# Side-chain replacements in a minibinder against a DinB superfamily protein

The target was a DinB superfamily protein from Chitinophaga, or possibly one domain of it: METNPLIGITLSNWDSQVKRITTAFDNYKDEDMYLQVAPGRNRIIYILGHMTAVHDMLLPLLGLGERRYPNLDEFFITHPDSPETALPMPGELRTYWKDVNAAISAAFRQLSAEEWLDRHTMVTPEEFEKEPHRNRFNVLLSRLTHISYHLGQLALVNK

The starting design was an 87-residue minibinder: SDYYTKEMLEKVLLLFLENNPKAKKFNEMSEEDKEKTLKEFKETLFMFIIYGGPRLGIYEFDEDIDHEELDEAFEFLKKLYLEVVSQ

This is the structural model for those sequences.
């Protein structure tokens, strides 16, 4: 499979940032997963579940497969963080996080440069003709930024 | 917010129907399938807010989402959807 050097560098950075944030999550004890990253902000467990659901959404968004954990969305996408919500346990979420990221990393490497520059499923062919920057690669960059954003939040937690 | 205009919500409906042709037969579904369909529709709205609008997937929306506003936008979308499938 032919790999564009810029895409290859970006996928390497993606894997590096996933590894960094995974290490950050793994370094919290399960009881500490319920800490907020700052007063009035989401808890670490919510961020893990949210990141997992958002990465899982990349499968259908980029035409790479079906959702592996669609049941996460009611906890982590369409519902805000709340202490009253019975969330999946930290160990389950860590397992889902690692499974989703392994799946999308493998799937990302099967796309050609042309496929990376093609529209994603939330853009119609008519819109894409006028706005070709609304492509799969733009989504990849957006979600890479999103990893770094949350990694920054986790870095500020005391402990 | 700029994600909840009538034009943007109409795009969400069109994308949902294009990607889920079975949704056009909503009134023929069981109550369980109707509920599942509406849940999938709300998830489509969320994906559109992040990826389908003019910001094109650059937006960091997860912590600043106003769930009351999202729910109100979805109620508007539901009305549009029910009108379309009743024709």
């Amino acid at each position: 499979m032919e790999t564009n050097p810029l895409i290859g560098i970006t996928l390497s950075n993606w894997d590096s940032q996933v590894k960094r944030i995974t290490t950050a999550f793994d370094n919290y004890k399960d009881e500490d997963m319920y800490l907020q990253v700052a007063p009035g902000r989401n808890r670490i467990i919510y961020i893990l579940g949210h990141m997992t659901a958002v990465h899982d959404m990349l499968l259908p968004l980029l035409g790479l497969g079906e959702r592996r954990y669609p049941n996460l969305d009611e906890f982590f996408i369409t519902h805000p963080d709340s202490p009253e919500t019975a969330l999946p346990m930290p160990g389950e979420l860590r397992t889902y996080w690692k499974d989703v990221n392994a799946a999308i990393s493998a799937a990302f490497r099967q796309l050609s440069a042309e496929e990376w520059l093609d529209r994603h499923t939330m853009v119609t062919p008519e819109e894409f003709e006028k706005e070709p920057h609304r492509n799969r690669f733009n989504v990849l960059l957006s979600r890479l930024t999103h990893i770094s954003y949350h990694l920054g939040q986790l870095a500020l937690v005391n402990k | 917010s700029d994600y909840y205009t009538k034009e943007m919500l109409e795009k969400v409906l069109l994308l949902f129907l294009e990607n889920n042709p079975k949704a056009k037969k909503f009134n023929e579904m069981s109550e369980e399938d109707k509920e599942k369909t509406l849940k999938e529709f709300k998830e489509t709205l969320f994906m559109f807010i992040i990826y389908g609008g003019p910001r094109l997937g650059i937006y960091e929306f997860d912590e600043d989402i106003d769930h009351e506003e999202l729910d109100e936008a979805f109620e508007f979308l539901k009305k549009l959807y029910l009108e379309v499938v009743s024709q």

All structures and outcomes described here were computed from models of the interface, and none was measured.

The binder sat on the target mainly through its third helix. There, F46, M47 and Y51 covered a hydrophobic surface formed by target M57, L61, I77, M122 and V139, while binder K39 and E43 faced target E74 and D73. The following loop ran past target H50, H146 and Y149. On the flanks, binder helix 1 reached target M122 and E127, and helix 4 met the target loop from T78 to P80. Each round altered the best design so far, called the template.

## Round 1: G57D

The binder replacement G57D weakened predicted binding. This loop glycine had made no steady target contact, yet the variant could not be placed reliably. Glycine allows backbone turns that other residues resist, so the loop may have needed that freedom.

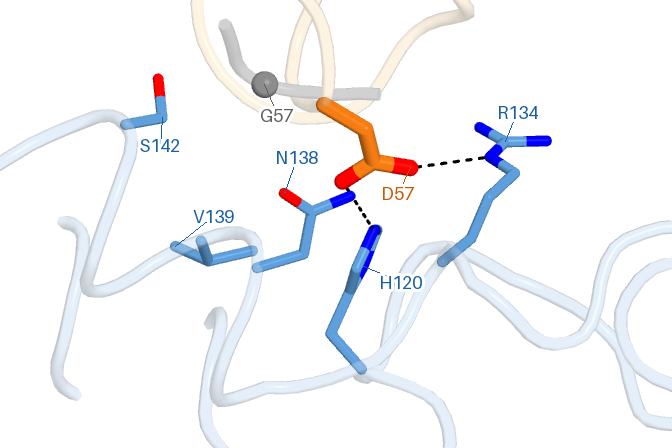
G57D near target R134, N138 and S142, with the old residue gray, the new one orange and target residues blue. These views use one predicted model apiece and draw its polar contacts as dashes; the description keeps to bonds found in a majority of the models.

## Round 2: E60Q and D64S

With E60Q and D64S in the binder loop, the modelled interface deteriorated. E60 had rested against target H146, whereas D64 had no regular partner. The variant's position was uncertain, and the effects of removing the two negative charges could not be separated.

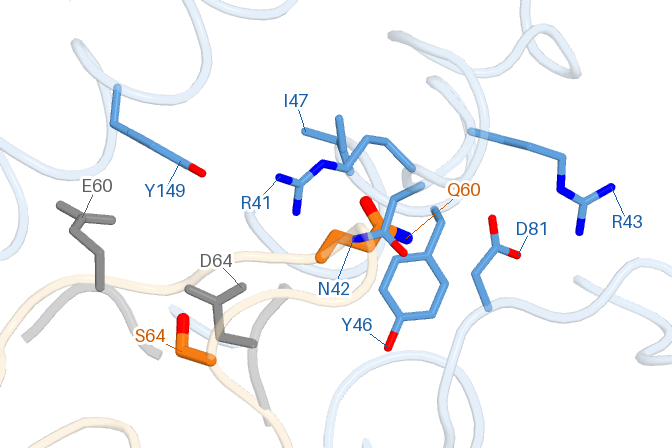
E60Q and D64S, overlaid on the template's pose, near target R41, Y46 and Y149.

## Round 3: H67L

H67L, in binder helix 4, gave weaker predicted binding. The histidine had lain along target T78, H79 and P80 and hydrogen-bonded to the T78 backbone. Leucine's side chain cannot form that bond, which may explain why no dependable binding arrangement emerged.

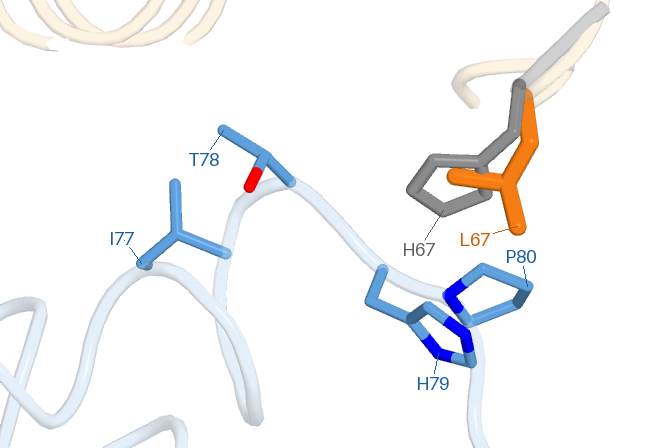
H67L, overlaid on the template's pose, beside target T78, H79 and P80.

## Round 4: Y51E and E60Y

Predicted binding was essentially unchanged by Y51E and E60Y, and the template was kept. In helix 3, glutamate preserved the tyrosine's contacts with target L61, V139 and H120, exchanged a hydrogen bond to target R143 for a salt bridge, and bonded to target S142. Binder Y60 lost touch with target H146, so a gain may have offset a loss.

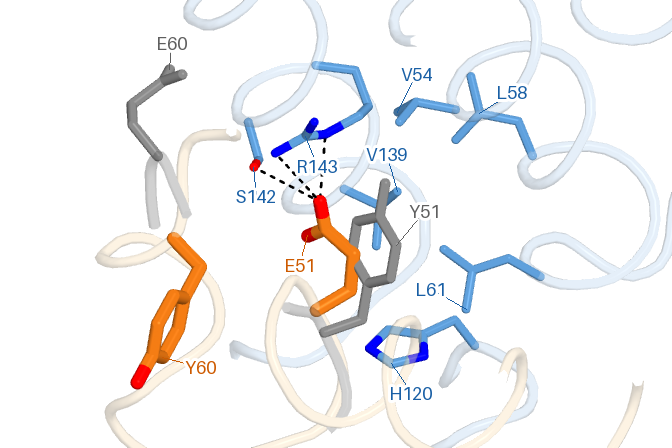
Y51E and E60Y with target L61, V139, S142 and R143.

## Round 5: F48I

The modelled interface deteriorated with F48I in helix 3. Phenylalanine had only grazed target M122, too little to explain why the variant's placement became doubtful. Possibly the ring supported the binder's own fold in a way that branched isoleucine could not.

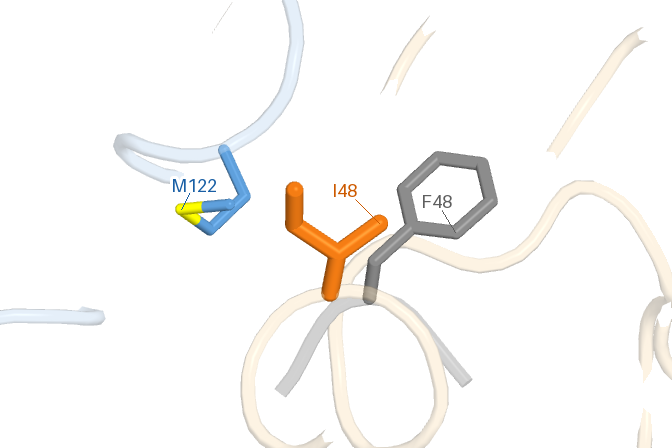
F48I beside target M122.

## Round 6: K22E and G57D

Combining K22E in helix 2 with G57D made predicted binding weaker. Neither original residue had consistently touched the target, and the variant had no convincing fit. G57D had behaved this way alone, so nothing could be concluded about K22E.

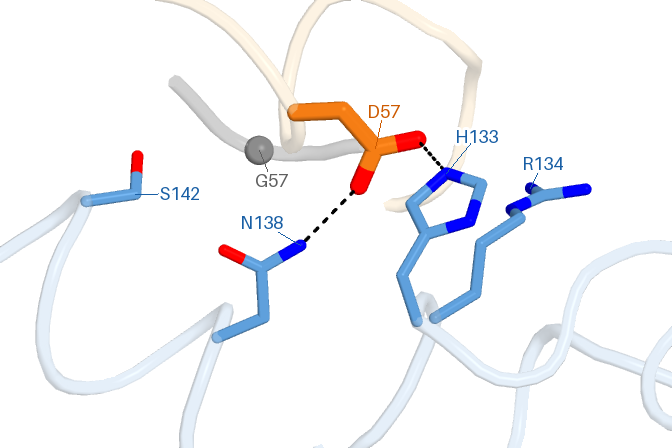
G57D near target H133, R134 and N138.

## Round 7: F46W and F48S

Weaker predicted binding followed F46W and F48S in helix 3. F46 had nestled against target M57 and I77, with F48 at the edge of target M122. The new complex was poorly defined, perhaps because tryptophan was too bulky, because serine removed a useful ring, or both.

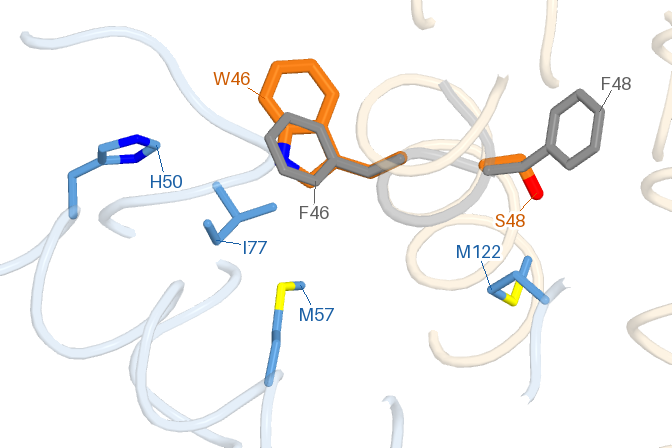
F46W and F48S, overlaid on the template's pose, with target M57, I77 and M122.

## Round 8: K39N and M47N

K39N and M47N, also in helix 3, caused the modelled interface to deteriorate. K39 had formed a salt bridge with target E74, and M47 had lain among target M57, L61 and M122. Short, neutral and polar, asparagine suits neither role, so either replacement could have left the binder's position unresolved.

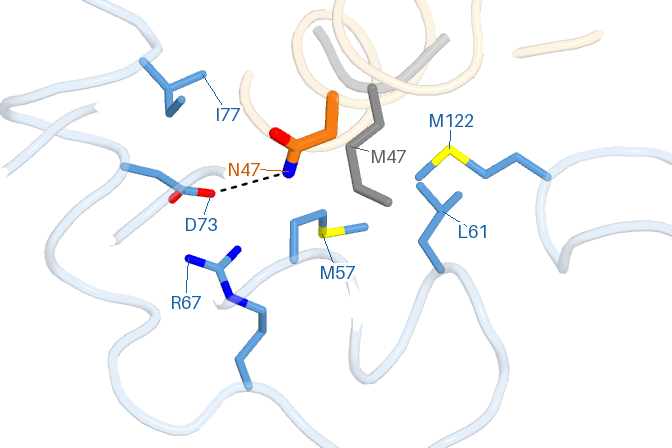
M47N among target M57, L61 and M122.

## Round 9: K11Y and E60L

K11Y and E60L left predicted binding about the same and were not retained. In helix 1, tyrosine traded a salt bridge with target E127 for packing against T124 and E127. In the loop, leucine gave up target H146 but made a backbone hydrogen bond to target R143. Neither original charge appeared essential.

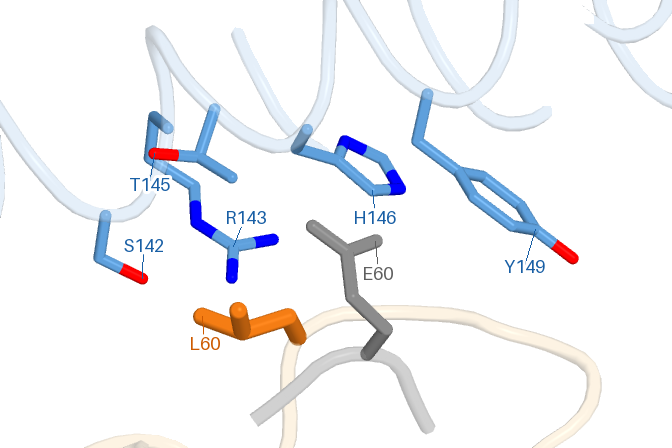
E60L near target R143 and H146.

## Round 10: H67N

Predicted binding was weaker with H67N, and the variant could not be positioned with confidence. Asparagine can form hydrogen bonds but, like leucine, lacks a ring. Together, the two replacements suggested that the target's T78 to P80 loop favored histidine's combination of flat shape and polarity.

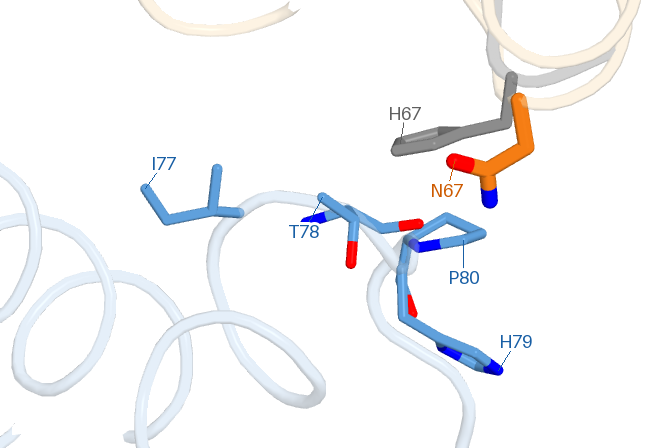
H67N, overlaid on the template's pose, beside target T78, H79 and P80.

## Round 11: E43S

With E43S in helix 3, the modelled interface improved greatly, and this variant became the template. Glutamate had held its negative charge close to target D73, whereas serine stayed in contact and hydrogen-bonded to it. Turning repulsion into attraction probably let the binder settle more closely. Elsewhere, binder D62 gained a salt bridge with target R143 and contact with H146, and binder L70 reached target T78.

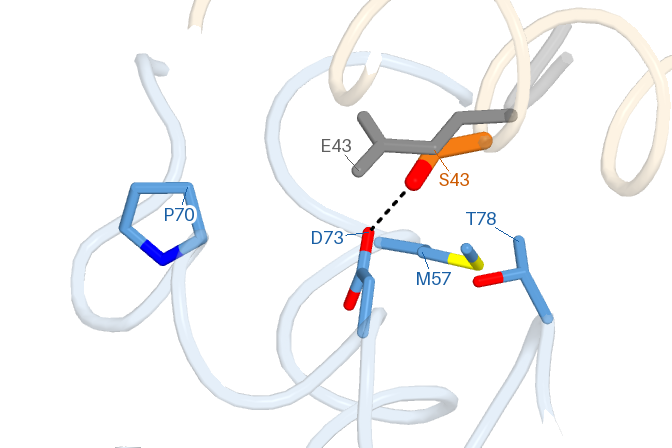
E43S with target M57, D73 and T78.

## Round 12: L14E

L14E made no appreciable difference to predicted binding and was set aside. Neither leucine nor glutamate at this helix 1 position engaged the target steadily, which probably explained why a new charge was tolerated.

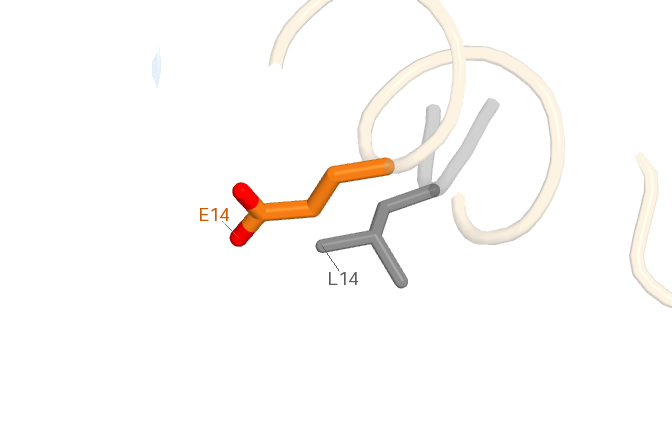
L14E, with no target residue close enough to be drawn.

## Round 13: R55I and E63P

The modelled interface deteriorated sharply with R55I and E63P. Binder position 55 had no lasting contact before or after. E63 had lain against target Y149 and hydrogen-bonded to H150, but proline merely brushed target N42, H50 and H150. The contacts recently gained by binder D62 and L70 also vanished. Proline may have distorted the loop, although its effect was not isolated.

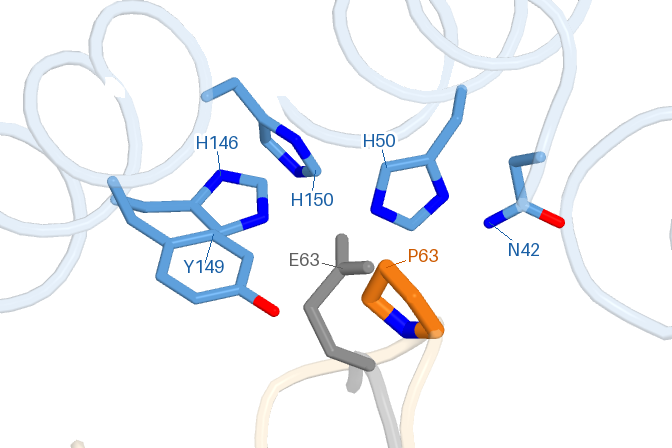
E63P near target N42, H50, Y149 and H150.

## Round 14: N19H and F48Y

Predicted binding held roughly level with N19H and F48Y, so the template stood. Both original residues had skimmed target M122. In helix 1, histidine now met target T121 and bonded to its backbone, while tyrosine sat more fully against target M122. Binder L70 lost target T78, perhaps cancelling these gains.

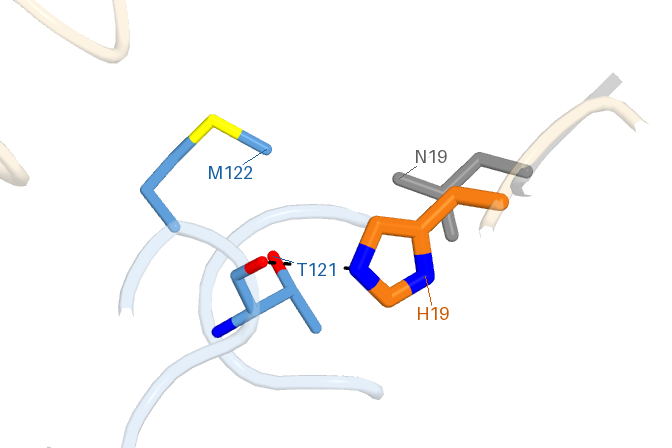
N19H beside target T121 and M122.

## Round 15: L70E

L70E in helix 4 weakened predicted binding. Leucine had leaned on target T78, but glutamate found no steady partner. Binder F46 also lost target M57, and binder Y51 lost its hydrogen bonds to target H120 and R143. Since the T78 contact had seemed dispensable in round 14, a wider shift caused by the charge was the likelier explanation.

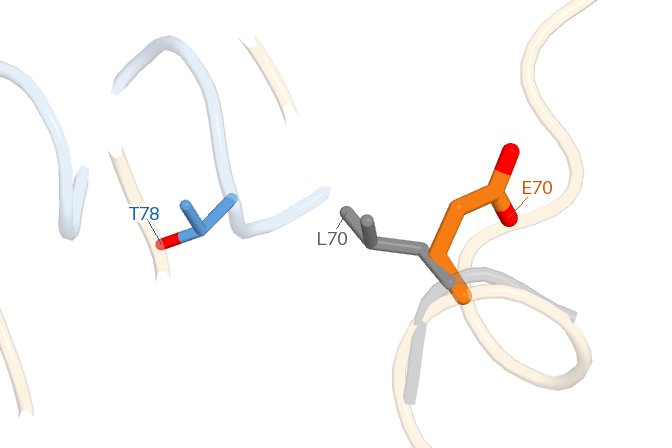
L70E beside target T78.

## Round 16: G52N and R55Y

G52N and R55Y in helix 3 strengthened predicted binding, and both entered the template. Glycine had bonded to target R134 through its backbone; asparagine bonded to both R134 and the backbone of target M122. Where arginine had lacked a stable contact, tyrosine lay against target H133 and R134 and hydrogen-bonded to N138.

Binder L15, F46 and F61 gained contacts with target T124, H50 and T145 respectively, while binder F46, Y51 and L70 lost links to target M57, H120 and T78. Fuller coverage around target R134 plausibly outweighed the losses, though neither replacement could be credited alone.

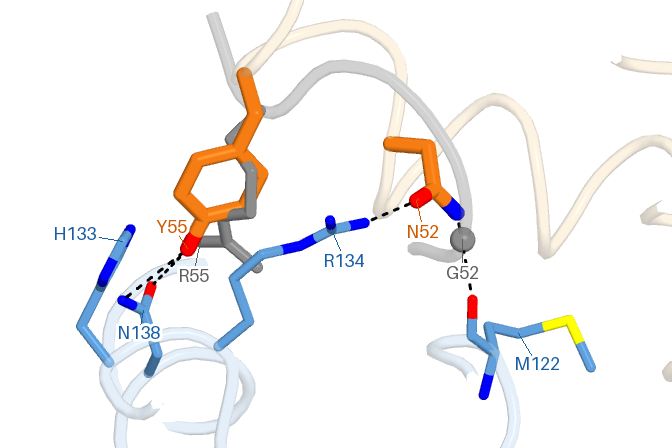
G52N and R55Y with target M122, H133, R134 and N138.

## Round 17: E18N

The modelled interface was much the same after E18N, which was not carried forward. Neither side chain at this helix 1 position held a target contact, so the charge seemed to matter little.

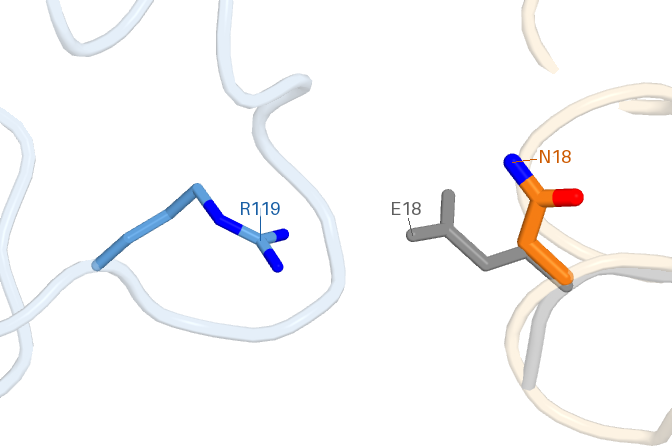
E18N near target R119.

## Round 18: F48Y and Y51V

The modelled interface improved with F48Y and Y51V, and both were kept. Y48 maintained phenylalanine's contact with target M122. Valine gave up tyrosine's interactions with target R143 but fitted among target L61, H120, M122 and V139. Binder F46 regained target M57 and binder D62 hydrogen-bonded to target H146, while binder F61 left target T145 and H146. Compact valine may have seated helix 3 better, but it was never tested alone.

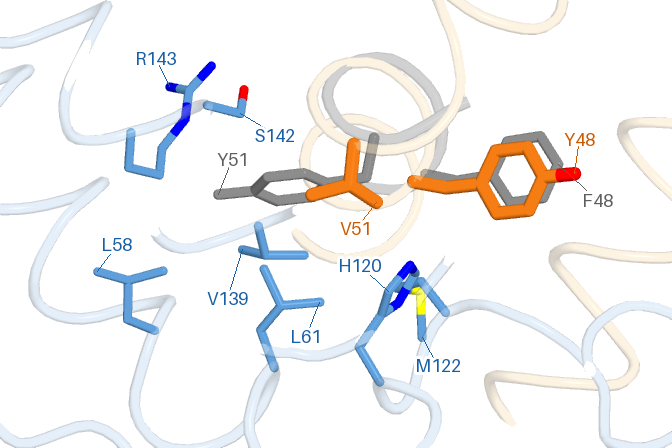
F48Y and Y51V with target L61, H120, M122 and V139.

## The design with E43S, F48Y, Y51V, G52N and R55Y

The best design overall, with far stronger predicted binding than the start, had this sequence: SDYYTKEMLEKVLLLFLENNPKAKKFNEMSEEDKEKTLKEFKSTLFMYIIVNGPYLGIYEFDEDIDHEELDEAFEFLKKLYLEVVSQ

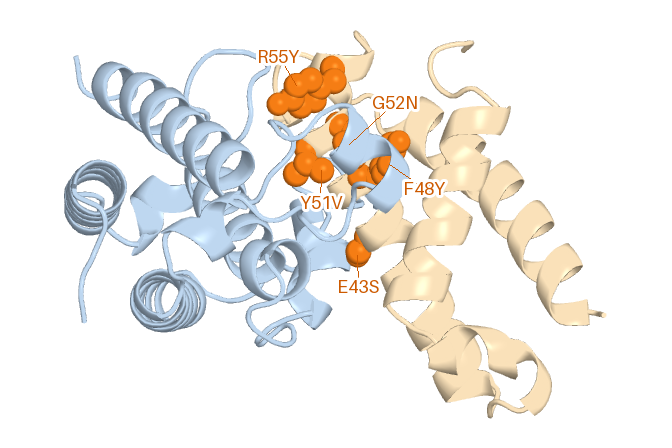
The whole complex, with the target pale blue, the binder pale orange and side chains that differ from the start as orange spheres.

## What the target favored in a binder

The predictions favored a hydrophobic face on helix 3, with binder F46, M47 and V51 covering target M57, L61, I77, M122 and V139. Beside it, they preferred a small, neutral hydrogen-bond donor at binder position 43, opposite target D73. Binder N52 and Y55, as a pair, supplied an amide and an aromatic ring around target R134, and an aromatic residue suited binder position 48.

Polar contacts surrounded this core. Binder K39 paired with target E74, binder D62 and E63 paired with target R143 and R41, and binder H67 lay along the target's T78 to P80 loop. Binder positions 11, 14, 18, 19 and 60 appeared more permissive.

The predictions disfavored acidic side chains at binder positions 43, 57 and 70, isoleucine at 48, and leucine or asparagine at 67. Less certainly, since the evidence came from paired replacements, they also argued against proline at 63, extra bulk at 46 and a short polar residue at 47.